# Side-chain substitutions in a nanobody directed at a rice ACB domain

A surface that mixes charged and nonpolar groups poses a chemical problem: a binder must cover the hydrocarbon without stripping water from charges it cannot pair. The site studied here, on the ACB domain of acyl-CoA-binding domain-containing protein 4 from Oryza sativa subsp. japonica, was such a surface, with glutamate, lysine and arginine set among leucines on helices and adjoining loops.

Target sequence: LDEEFSAASAFVAASAASGTSVPEQAQLQLYGLYKIATEGPCTAPQPSALKLKARAKWNAWHKLGAMPTEEAMQKYITVVDELFPNWSM

Starting nanobody: QVQLQESGGGLVQAGGSLRLSCAASGSISSHRSMGWYRQAPGKEREFVAAILSDGFIAYADSVKGRFTISRDNAKNTVYLQMNSLKPEDTAVYYCAVIRVFDDEYDYWGQGTQVTVSS

Backbone model:
Amino acid sequence: LDEEFSAASAFVAASAASGTSVPEQAQLQLYGLYKIATEGPCTAPQPSALKLKARAKWNAWHKLGAMPTEEAMQKYITVVDELFPNWSM
Amino acid sequence: QVQLQESGGGLVQAGGSLRLSCAASGSISSHRSMGWYRQAPGKEREFVAAILSDGFIAYADSVKGRFTISRDNAKNTVYLQMNSLKPEDTAVYYCAVIRVFDDEYDYWGQGTQVTVSS
């Protein structure tokens, strides 16, 4: 599980660098799941609503609550499978 | 190519209402994070309202309770309903596509003038 999650996250990072178009809602979902998988539940203070980009990322992380790390990793991989069906080949 | 077209600006008496529209066209998906900014003469551009792709809505304190942002995803259009307008709301209002994961630039419209007379 950890190994596949690491591969999936590396693929997403490489895909973003190449400019591949991914719906922003999916990018936010992946961001939140990644933060849970790597840092656990959100303990960061809520950014000002005026810091729109930071607030969007925080919301995506915070709304996942206390989701277990392994669940976050699995959901992350599932989202990557949906976005990039052949990513692991 | 993304094109943003604002409309609905104009001259209105204090206490009146206007509804701004911003239609997005070109290579842009629905459910984009979009917002409104404004710039009065001699002042810096300031945030007014935004509706993000996940549905989060934010307002500047100066417009809360008076302005309402909404979105029609089928038309790729965002709206700003402006009620109880005050002379200090006079500005050029700009529509923007807000790119949460791209720090280099957002797309901006040309702006629409809103003038509120006392």
């Amino acid at each position: 599980l950890d190994e596949e999650f690491s591969a999936a996250s590396a693929f997403v990072a490489a895909s973003a660098a190449s400019g591949t178009s991914v719906p922003e809602q999916a990018q936010l979902q992946l961001y939140g799941l990644y933060k849970i998988a790597t840092e656990g539940p959100c303990t960061a203070p809520q950014p000002s609503a005026l810091k729109l980009k930071a607030r969007a990322k925080w919301n995506a992380w915070h709304k996942l609550g206390a989701m277990p790390t392994e669940e976050a990793m699995q959901k992350y991989i599932t989202v990557v499978d949906e976005l990039f069906p052949n990513w692991s080949m | 190519q993304v094109q943003l077209q604002e409309s609905g600006g104009g001259l209105v008496q204090a206490g009146g209402s206007l509804r701004l529209s911003c239609a997005a066209s070109g290579s842009i998906s629905s459910h984009r994070s979009m917002g409104w900014y404004r710039q009065a003469p001699g002042k810096e551009r300031e945030f007014v309202a935004a509706i993000l792709s996940d549905g989060f809505i934010a307002y500047a304190d100066s417009v809360k309770g008076r302005f309402t942002i909404s979105r029609d995803n089928a038309k790729n259009t965002v709206y700003l309903q402006m009620n109880s307008l005050k002379p200090e709301d006079t500005a050029v209002y700009y529509c923007a596509v807000i790119r949460v994961f791209d720090d280099e630039y957002d797309y901006w419209g040309q702006g629409t003038q809103v003038t509120v007379s006392s």

All structures and changes in binding came from computation, not measurement. Residues were numbered sequentially along each chain, not by an antibody scheme. Every substitution was made in the nanobody, and each variant was built on and compared with the incumbent, the best design up to that point.

## p.Ser53His and p.Tyr59Met

In CDR2, Ser53 hydrogen-bonded to and lay against target Glu24, with a backbone bond to target Gln25; Tyr59 had no stable contact. The binding prediction for p.Ser53His with p.Tyr59Met was a loss. No reliable pose emerged. An imidazole may have been too bulky for the serine's place, although the substitutions were not separated.

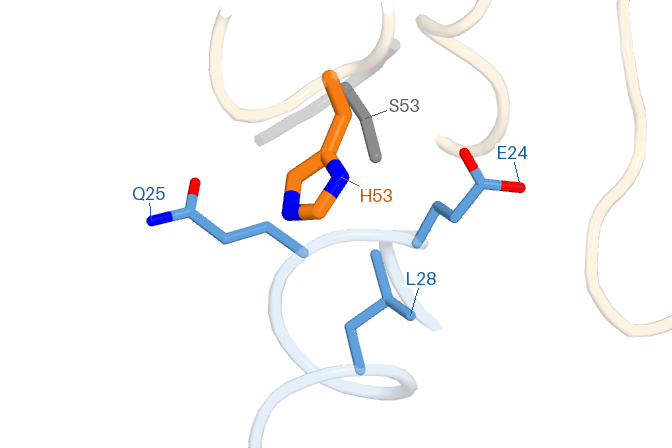
The p.Ser53His substitution near target Glu24, Gln25 and Leu28, with the old side chain gray, the new one orange and target residues blue. Here and below, any dashes link polar atoms that lie close in one sampled model; the text goes by what most predictions agree on, which may be fewer bonds.

## p.Ser29His

Ser29, in CDR1, had no lasting contact with the target. Once p.Ser29His was made, the binder was predicted to grip about as tightly as the incumbent. The histidine found no partner either, which probably explained the result. Elsewhere, binder Phe56 gained contact with target Ala49, while binder Asp54 left target Leu28.

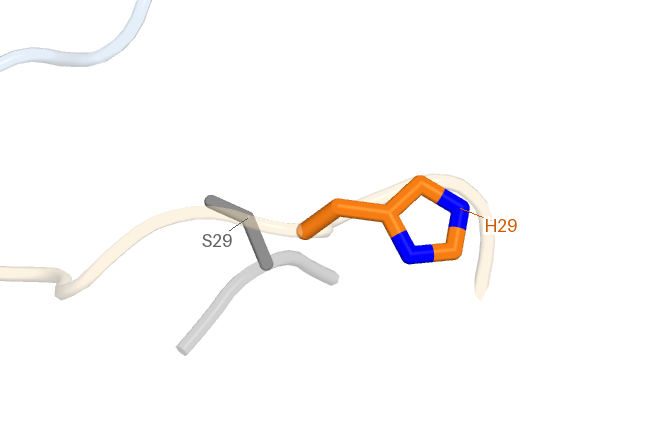
The p.Ser29His substitution, with no target residue close enough to be drawn.

## p.Phe56Trp

Phe56, in CDR2, rested on target Arg55. With p.Phe56Trp, engagement was expected to be preserved. The indole lay against the same arginine, so the larger ring apparently added nothing useful.

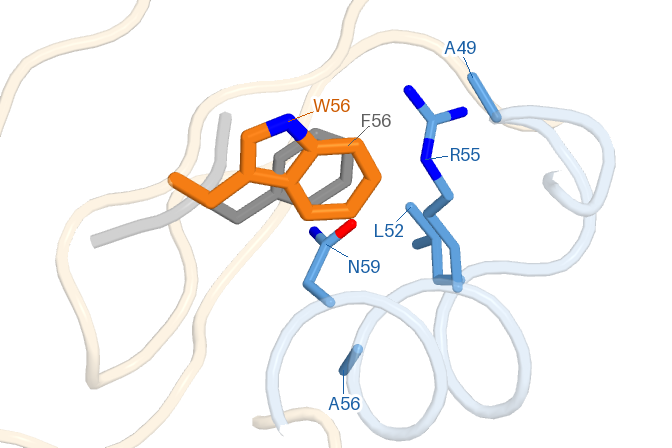
The p.Phe56Trp substitution near target Ala49, Leu52, Arg55, Ala56 and Asn59.

## p.Ser33Lys, p.Ser53Arg, p.Phe56Tyr and p.Val100Leu

Ser33 (CDR1), Ser53 and the backbone of Val100 (CDR3) all hydrogen-bonded to target Glu24. Val100 also nestled against target Glu24, Ala56 and Lys57, and Phe56 against target Arg55. The prediction for the four substitutions was a large loss, and the complex could not be modelled with confidence. Lysine and arginine complemented the glutamate's charge but were plausibly too long to replace serines, though no single substitution could be blamed.

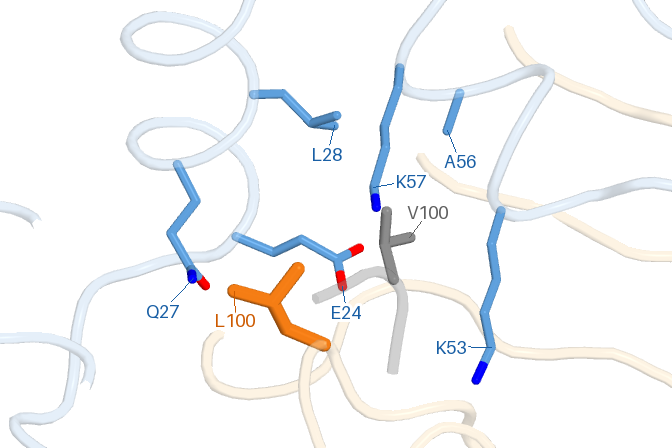
The p.Val100Leu substitution, laid onto the earlier design's pose, near target Glu24, Lys53, Ala56 and Lys57.

## p.Asp54Pro

Asp54, in CDR2, lay against target Leu28. After p.Asp54Pro, the binder was predicted to hold the target far more loosely, with no dependable pose. Proline restricts the backbone and lacks an amide hydrogen, so it may have distorted the loop carrying the neighbouring Ser53.

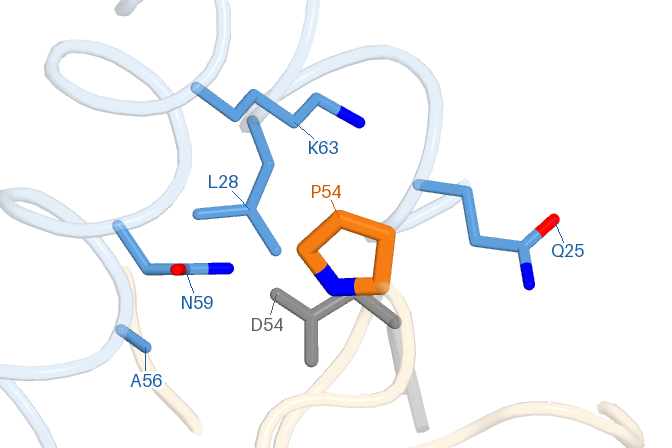
The p.Asp54Pro substitution near target Gln25, Leu28, Ala56 and Asn59.

## p.His31Ser

His31, in CDR1, only grazed target Gln25. On taking p.His31Ser, the binder was expected to keep its level of engagement. The serine brushed target Glu24 and Gln25, and binder Asp54 slipped off target Leu28. One marginal contact had seemingly replaced another.

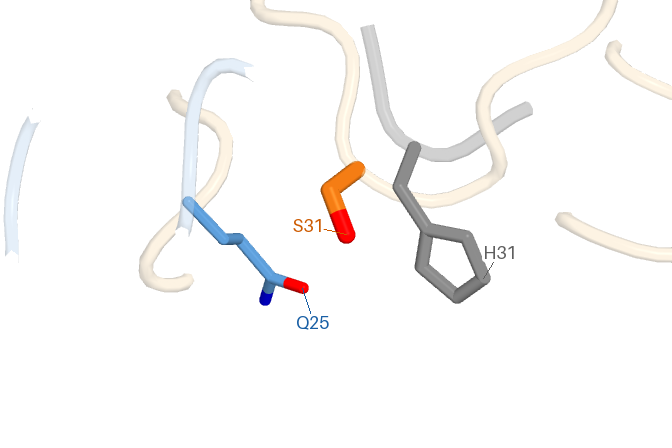
The p.His31Ser substitution beside target Gln25.

## p.Tyr59Phe

Tyr59, in CDR2, had no persistent partner on the target. The binding prediction for p.Tyr59Phe was essentially no change. The phenylalanine just reached target Leu50, and the missing hydroxyl appeared dispensable.

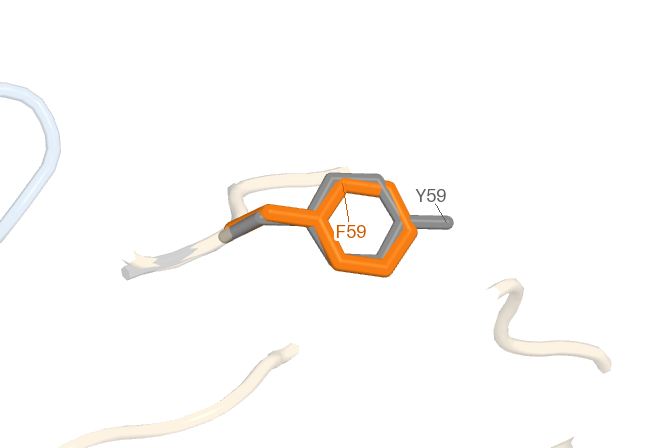
The p.Tyr59Phe substitution, with no target residue near enough to be shown.

## p.Phe56Tyr and p.Arg99Asn

Phe56 leaned on target Arg55, while Arg99, in CDR3, bonded to target Lys53 through its backbone. With p.Phe56Tyr and p.Arg99Asn, the modelled grip was about as tight as the incumbent's. Tyr56 kept the packing, added a hydrogen bond to the arginine and touched target Asn59; Asn99 retained the backbone bond. An exposed hydrogen bond often merely replaces one to water, which could explain the lack of benefit.

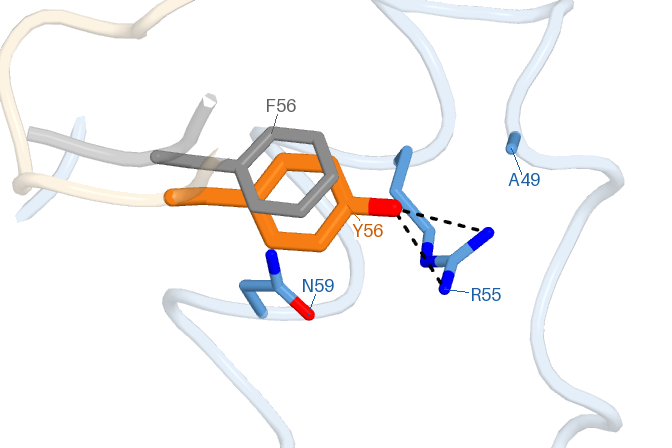
The p.Phe56Tyr substitution near target Ala49, Arg55 and Asn59.

## p.Ser33Tyr

Ser33 was hydrogen-bonded to target Glu24. Under p.Ser33Tyr, predicted engagement was severely impaired, and no credible pose was found. Tyrosine also offers a hydroxyl, but at the end of a rigid ring, suggesting that this position had room only for a short side chain.

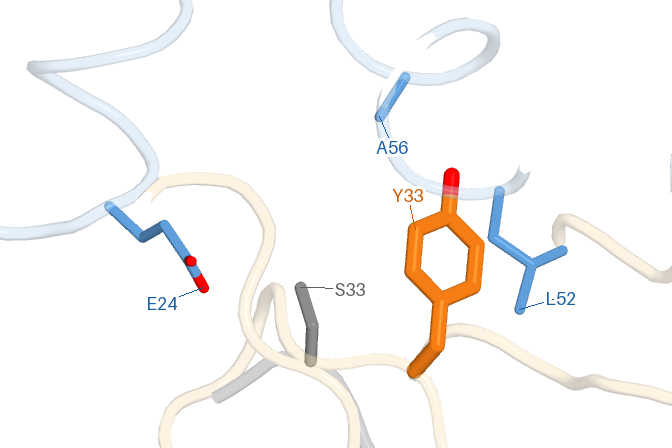
The p.Ser33Tyr substitution near target Glu24, Leu52 and Ala56.

## p.Asp54Thr, p.Phe56Tyr, p.Ile57Ala and p.Asp106Ser

Asp54 touched target Leu28, Phe56 touched target Arg55, and Ile57 (CDR2) had no regular contact. Asp106, in CDR3, formed a salt bridge with target Lys53. The computed verdict on these substitutions was a large loss, and the binder's placement became uncertain. Removal of the salt bridge was a plausible cause, but the CDR2 changes could also have contributed.

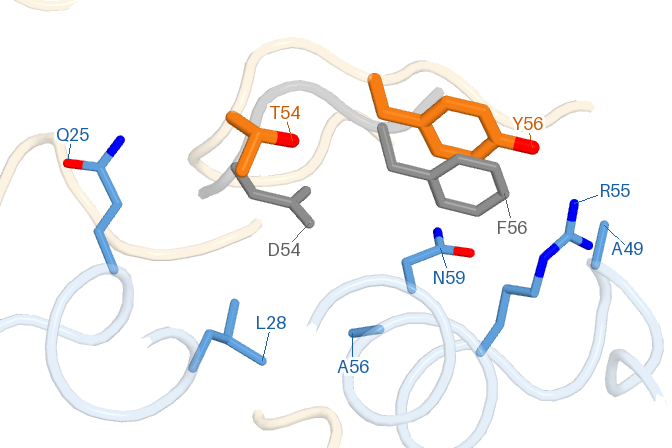
The p.Phe56Tyr and p.Asp54Thr substitutions, laid onto the earlier design's pose, near target Leu28, Ala49, Arg55 and Asn59.

## p.Arg32Asn and p.Arg99Val

Arg32, in CDR1, had no stable contact, and Arg99 bonded to target Lys53 through its main chain. Once p.Arg32Asn and p.Arg99Val were made, the binder was predicted to grip more tightly, and this variant became the incumbent. Asn32 skimmed target Glu24, Val99 kept the backbone bond, and binder Asp54 left target Leu28. These contacts did not explain the gain. Less positive charge might have suited a lysine-rich site, although the earlier variant lacking Arg99 had shown no benefit.

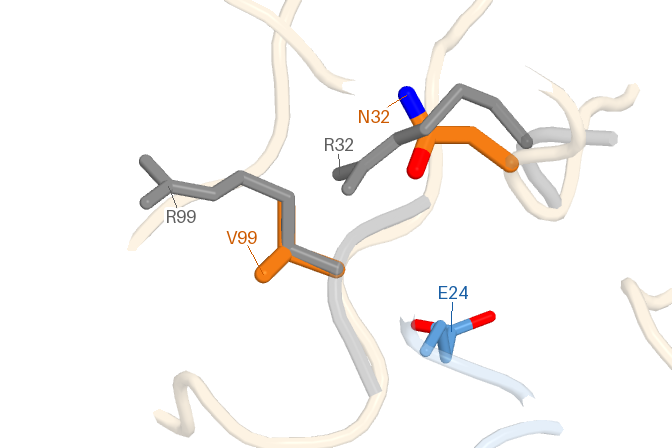
The p.Arg99Val and p.Arg32Asn substitutions with target Glu24.

## p.Phe56Tyr and p.Asp103Gly

Phe56 now rested on target Ala49 and Arg55, while Asp103, in CDR3, lay at the fringe of target Lys53 and Lys57. With p.Phe56Tyr and p.Asp103Gly, engagement was expected to be greatly impaired. No pose was trustworthy. Because Tyr56 had been tolerated in an earlier background, suspicion fell on the glycine, which removed a charge near the lysines and may have loosened the loop.

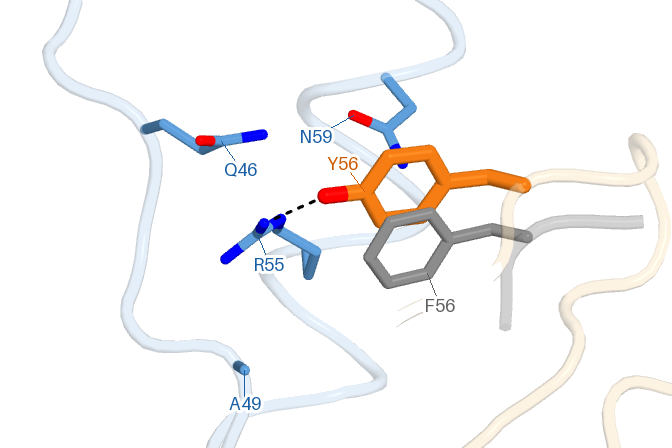
The p.Phe56Tyr substitution near target Gln46, Ala49, Arg55 and Asn59.

## p.Leu52Lys, p.Asp54Tyr, p.Phe56Tyr and p.Phe101Tyr

In CDR2, Leu52 covered target Ala56, Asp54 grazed target Asn59, and Phe56 met target Ala49 and Arg55. Phe101, in CDR3, sat among target Gln27, Leu28, Tyr31 and Lys57. The binding prediction for this set was a large loss, without a convincing pose. A charge at binder position 52 or a hydroxyl at 101 could have spoiled nonpolar packing, but neither was tested alone.

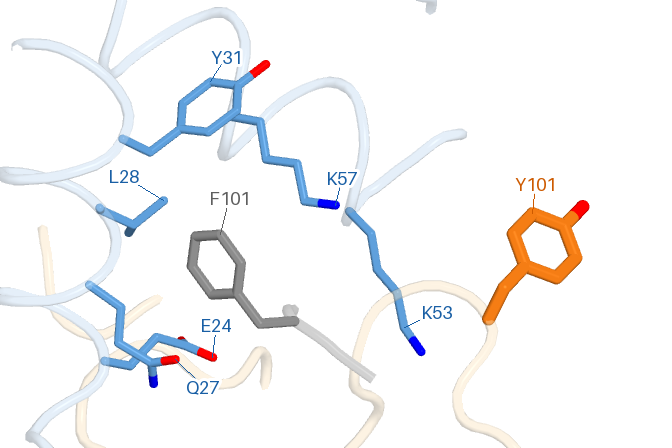
The p.Phe101Tyr substitution, laid onto the earlier design's pose, near target Gln27, Leu28, Tyr31 and Lys57.

## p.Ser53Asp and p.Phe56Trp

Ser53 bonded to target Glu24 and Gln25, and Phe56 lay on target Ala49 and Arg55. After p.Ser53Asp and p.Phe56Trp, the predicted grip was much looser than the incumbent's. Trp56 kept the ring's contacts, but Asp53 placed a negative charge beside target Glu24, and binder Ser33 lost its bond to that glutamate. Since tryptophan alone had earlier been neutral, repulsion between carboxylates was the likely cause.

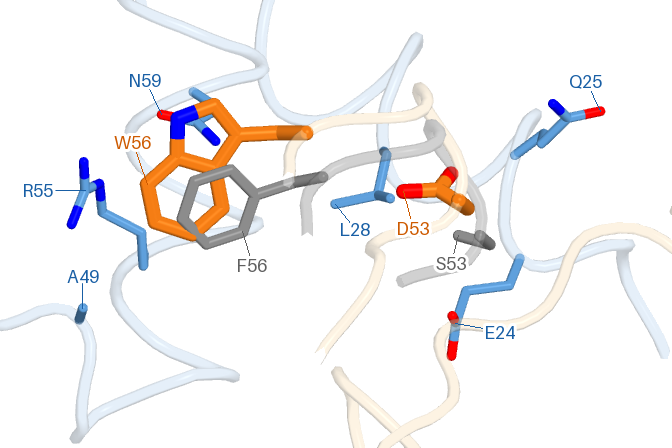
The p.Phe56Trp and p.Ser53Asp substitutions near target Glu24, Gln25, Ala49 and Arg55.

## p.Ile98Leu and p.Asp106Leu

Both CDR3 residues met target Lys53, Ile98 by packing and Asp106 by a salt bridge. On taking p.Ile98Leu and p.Asp106Leu, the binder was expected to engage far more weakly. Its position was left unresolved. Both variants lacking Asp106 had thus fared badly, consistent with the lysine needing a counter-charge, though each carried other changes.

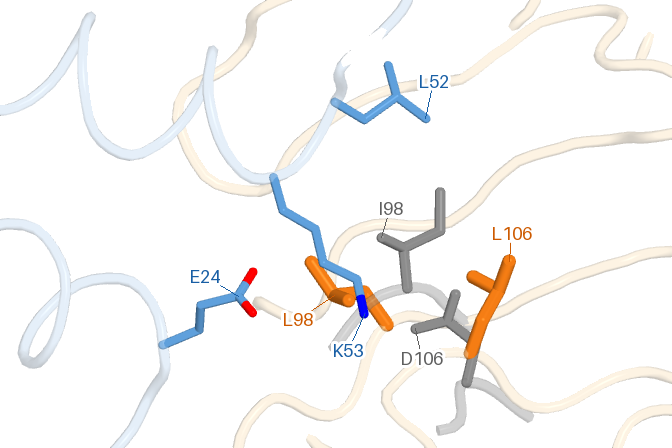
The p.Ile98Leu and p.Asp106Leu substitutions, laid onto the earlier design's pose, near target Glu24, Leu52 and Lys53.

## p.Ser29His with Asn32 and Val99 present

Ser29 still had no steady partner. The binding prediction for p.Ser29His in this background was a gain, and the variant became the incumbent. His29 hydrogen-bonded to target Ser21 and lay along the target loop of Ser21, Val22 and Pro23. The same substitution had been neutral before, so the intervening changes may have repositioned CDR1 and brought the ring within reach.

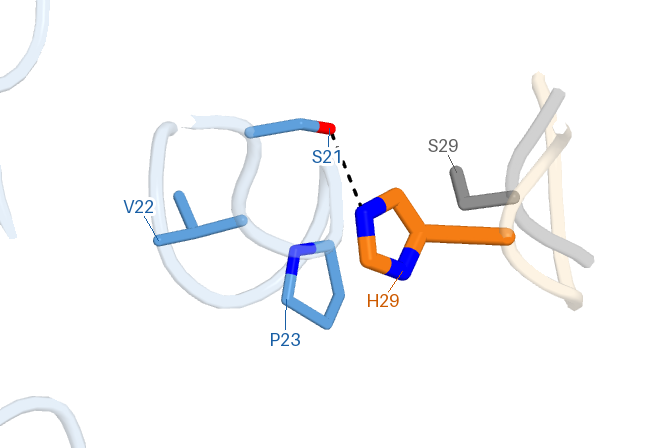
The p.Ser29His substitution near target Ser21, Val22 and Pro23.

## p.Val100Ile and p.Asp103Glu

Val100 fitted against target Glu24, Ala56 and Lys57, with a backbone bond to the glutamate; Asp103 only skirted target Lys53 and Lys57. Once p.Val100Ile and p.Asp103Glu were made, the binder was predicted to hold about as tightly as the incumbent, which was retained. Ile100 extended its packing to target Lys53 but lost the backbone bond, while binder Ser33 gained one to target Glu24. The longer Glu103 formed a salt bridge with target Lys57. Gains and losses may have cancelled.

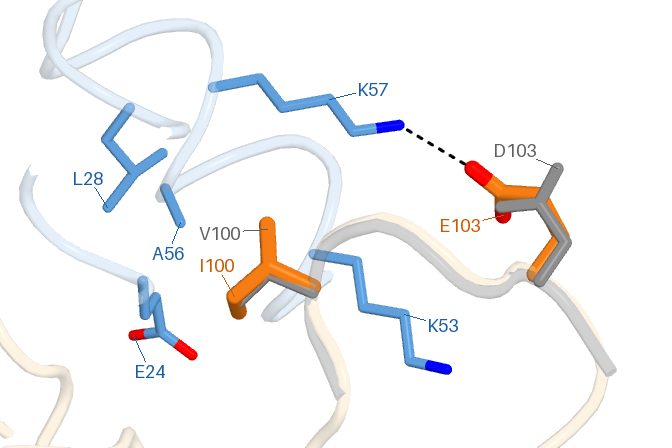
The p.Val100Ile and p.Asp103Glu substitutions near target Glu24, Lys53, Ala56 and Lys57.

## p.Val100Ser

Val100 again occupied the space between target Glu24, Ala56 and Lys57. With p.Val100Ser, computed engagement was badly impaired, and no well-supported pose remained. A small polar residue presumably could not cover the alanine and the hydrocarbon stems of the charged residues as valine and isoleucine had.

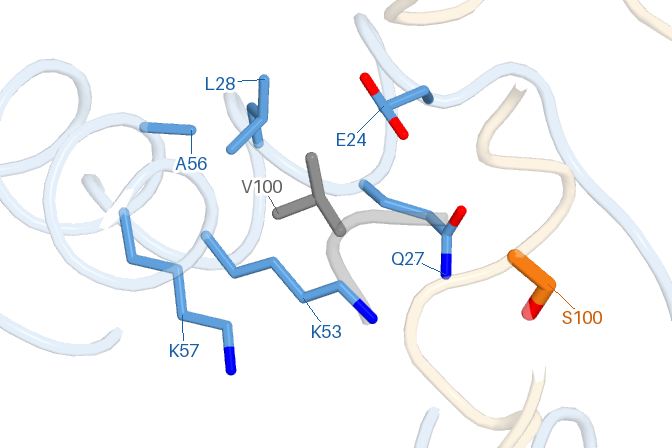
The p.Val100Ser substitution, laid onto the earlier design's pose, near target Glu24, Lys53, Ala56 and Lys57.

## p.His31Asn, p.Phe56Asp, p.Val100Ile and p.Asp103Glu

His31 grazed target Gln25, and Phe56 rested on target Ala49 and Arg55. Val100 lay against target Glu24, Ala56 and Lys57, with Asp103 at the edge of target Lys53 and Lys57. The binding prediction for the four substitutions was a gain, making this variant the incumbent.

Asn31 hydrogen-bonded to target Gln25. Asp56 formed a salt bridge with target Arg55 and a hydrogen bond to target Asn59, which binder Asp54 now bonded as well. Ile100, Glu103 and binder Ser33 repeated the contacts seen with the CDR3 pair alone. As that pair had been neutral, the gain probably required Asn31, Asp56 or both, perhaps acting together with it.

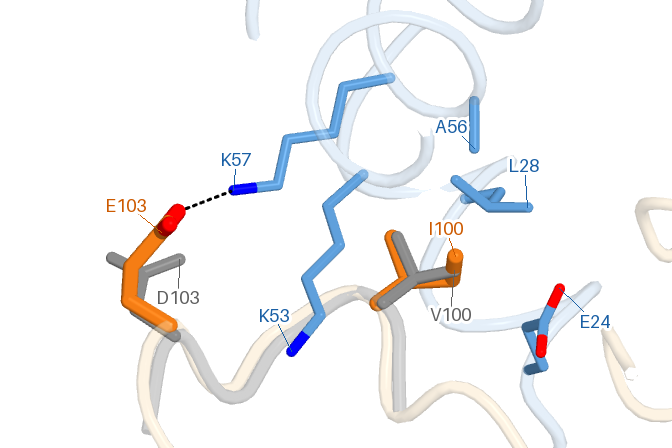
The p.Val100Ile and p.Asp103Glu substitutions with target Glu24, Leu28, Lys53, Ala56 and Lys57.

## The resulting design and the demands of the site

The best design overall carried p.Ser29His, p.His31Asn, p.Arg32Asn, p.Phe56Asp, p.Arg99Val, p.Val100Ile and p.Asp103Glu. It was predicted to bind far better than the starting nanobody, with a confidently modelled interface.

Final nanobody: QVQLQESGGGLVQAGGSLRLSCAASGSIHSNNSMGWYRQAPGKEREFVAAILSDGDIAYADSVKGRFTISRDNAKNTVYLQMNSLKPEDTAVYYCAVIVIFDEEYDYWGQGTQVTVSS

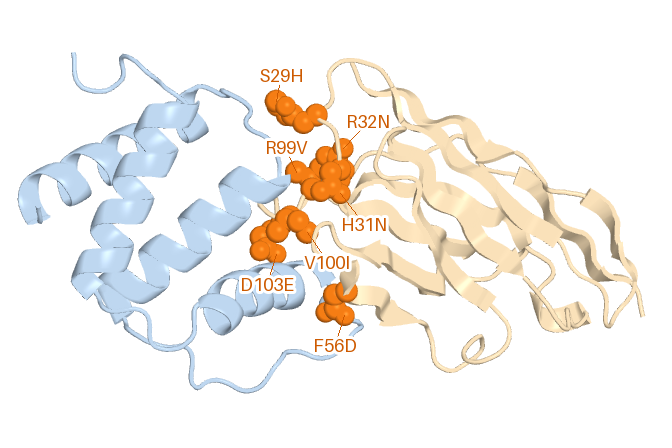
The whole final complex, with the target pale blue, the binder pale orange and side chains differing from the start as orange spheres.

The predictions favored small, neutral hydrogen-bond donors at binder positions 33 and 53, facing target Glu24, and a branched nonpolar residue at 100, with Phe101 beside it against target Leu28 and Tyr31. Binder Leu52 covered target Ala56, while framework Phe47 and CDR2 Ala50, never varied, covered target Leu52.

Around this core, the favored design paired carboxylates with the target's basic residues: Asp106 with Lys53, Glu103 with Lys57 and Asp56 with Arg55, although none was shown to help in isolation. At the rim, binder Asn31 reached target Gln25, and binder His29 helped only once Asn32 and Val99 were present.

The predictions argued against bulk at binder positions 33 and 53, an acid beside target Glu24, proline at 54 and serine at 100. Less certainly, they also disfavored removing the negative charge at binder position 103 or 106.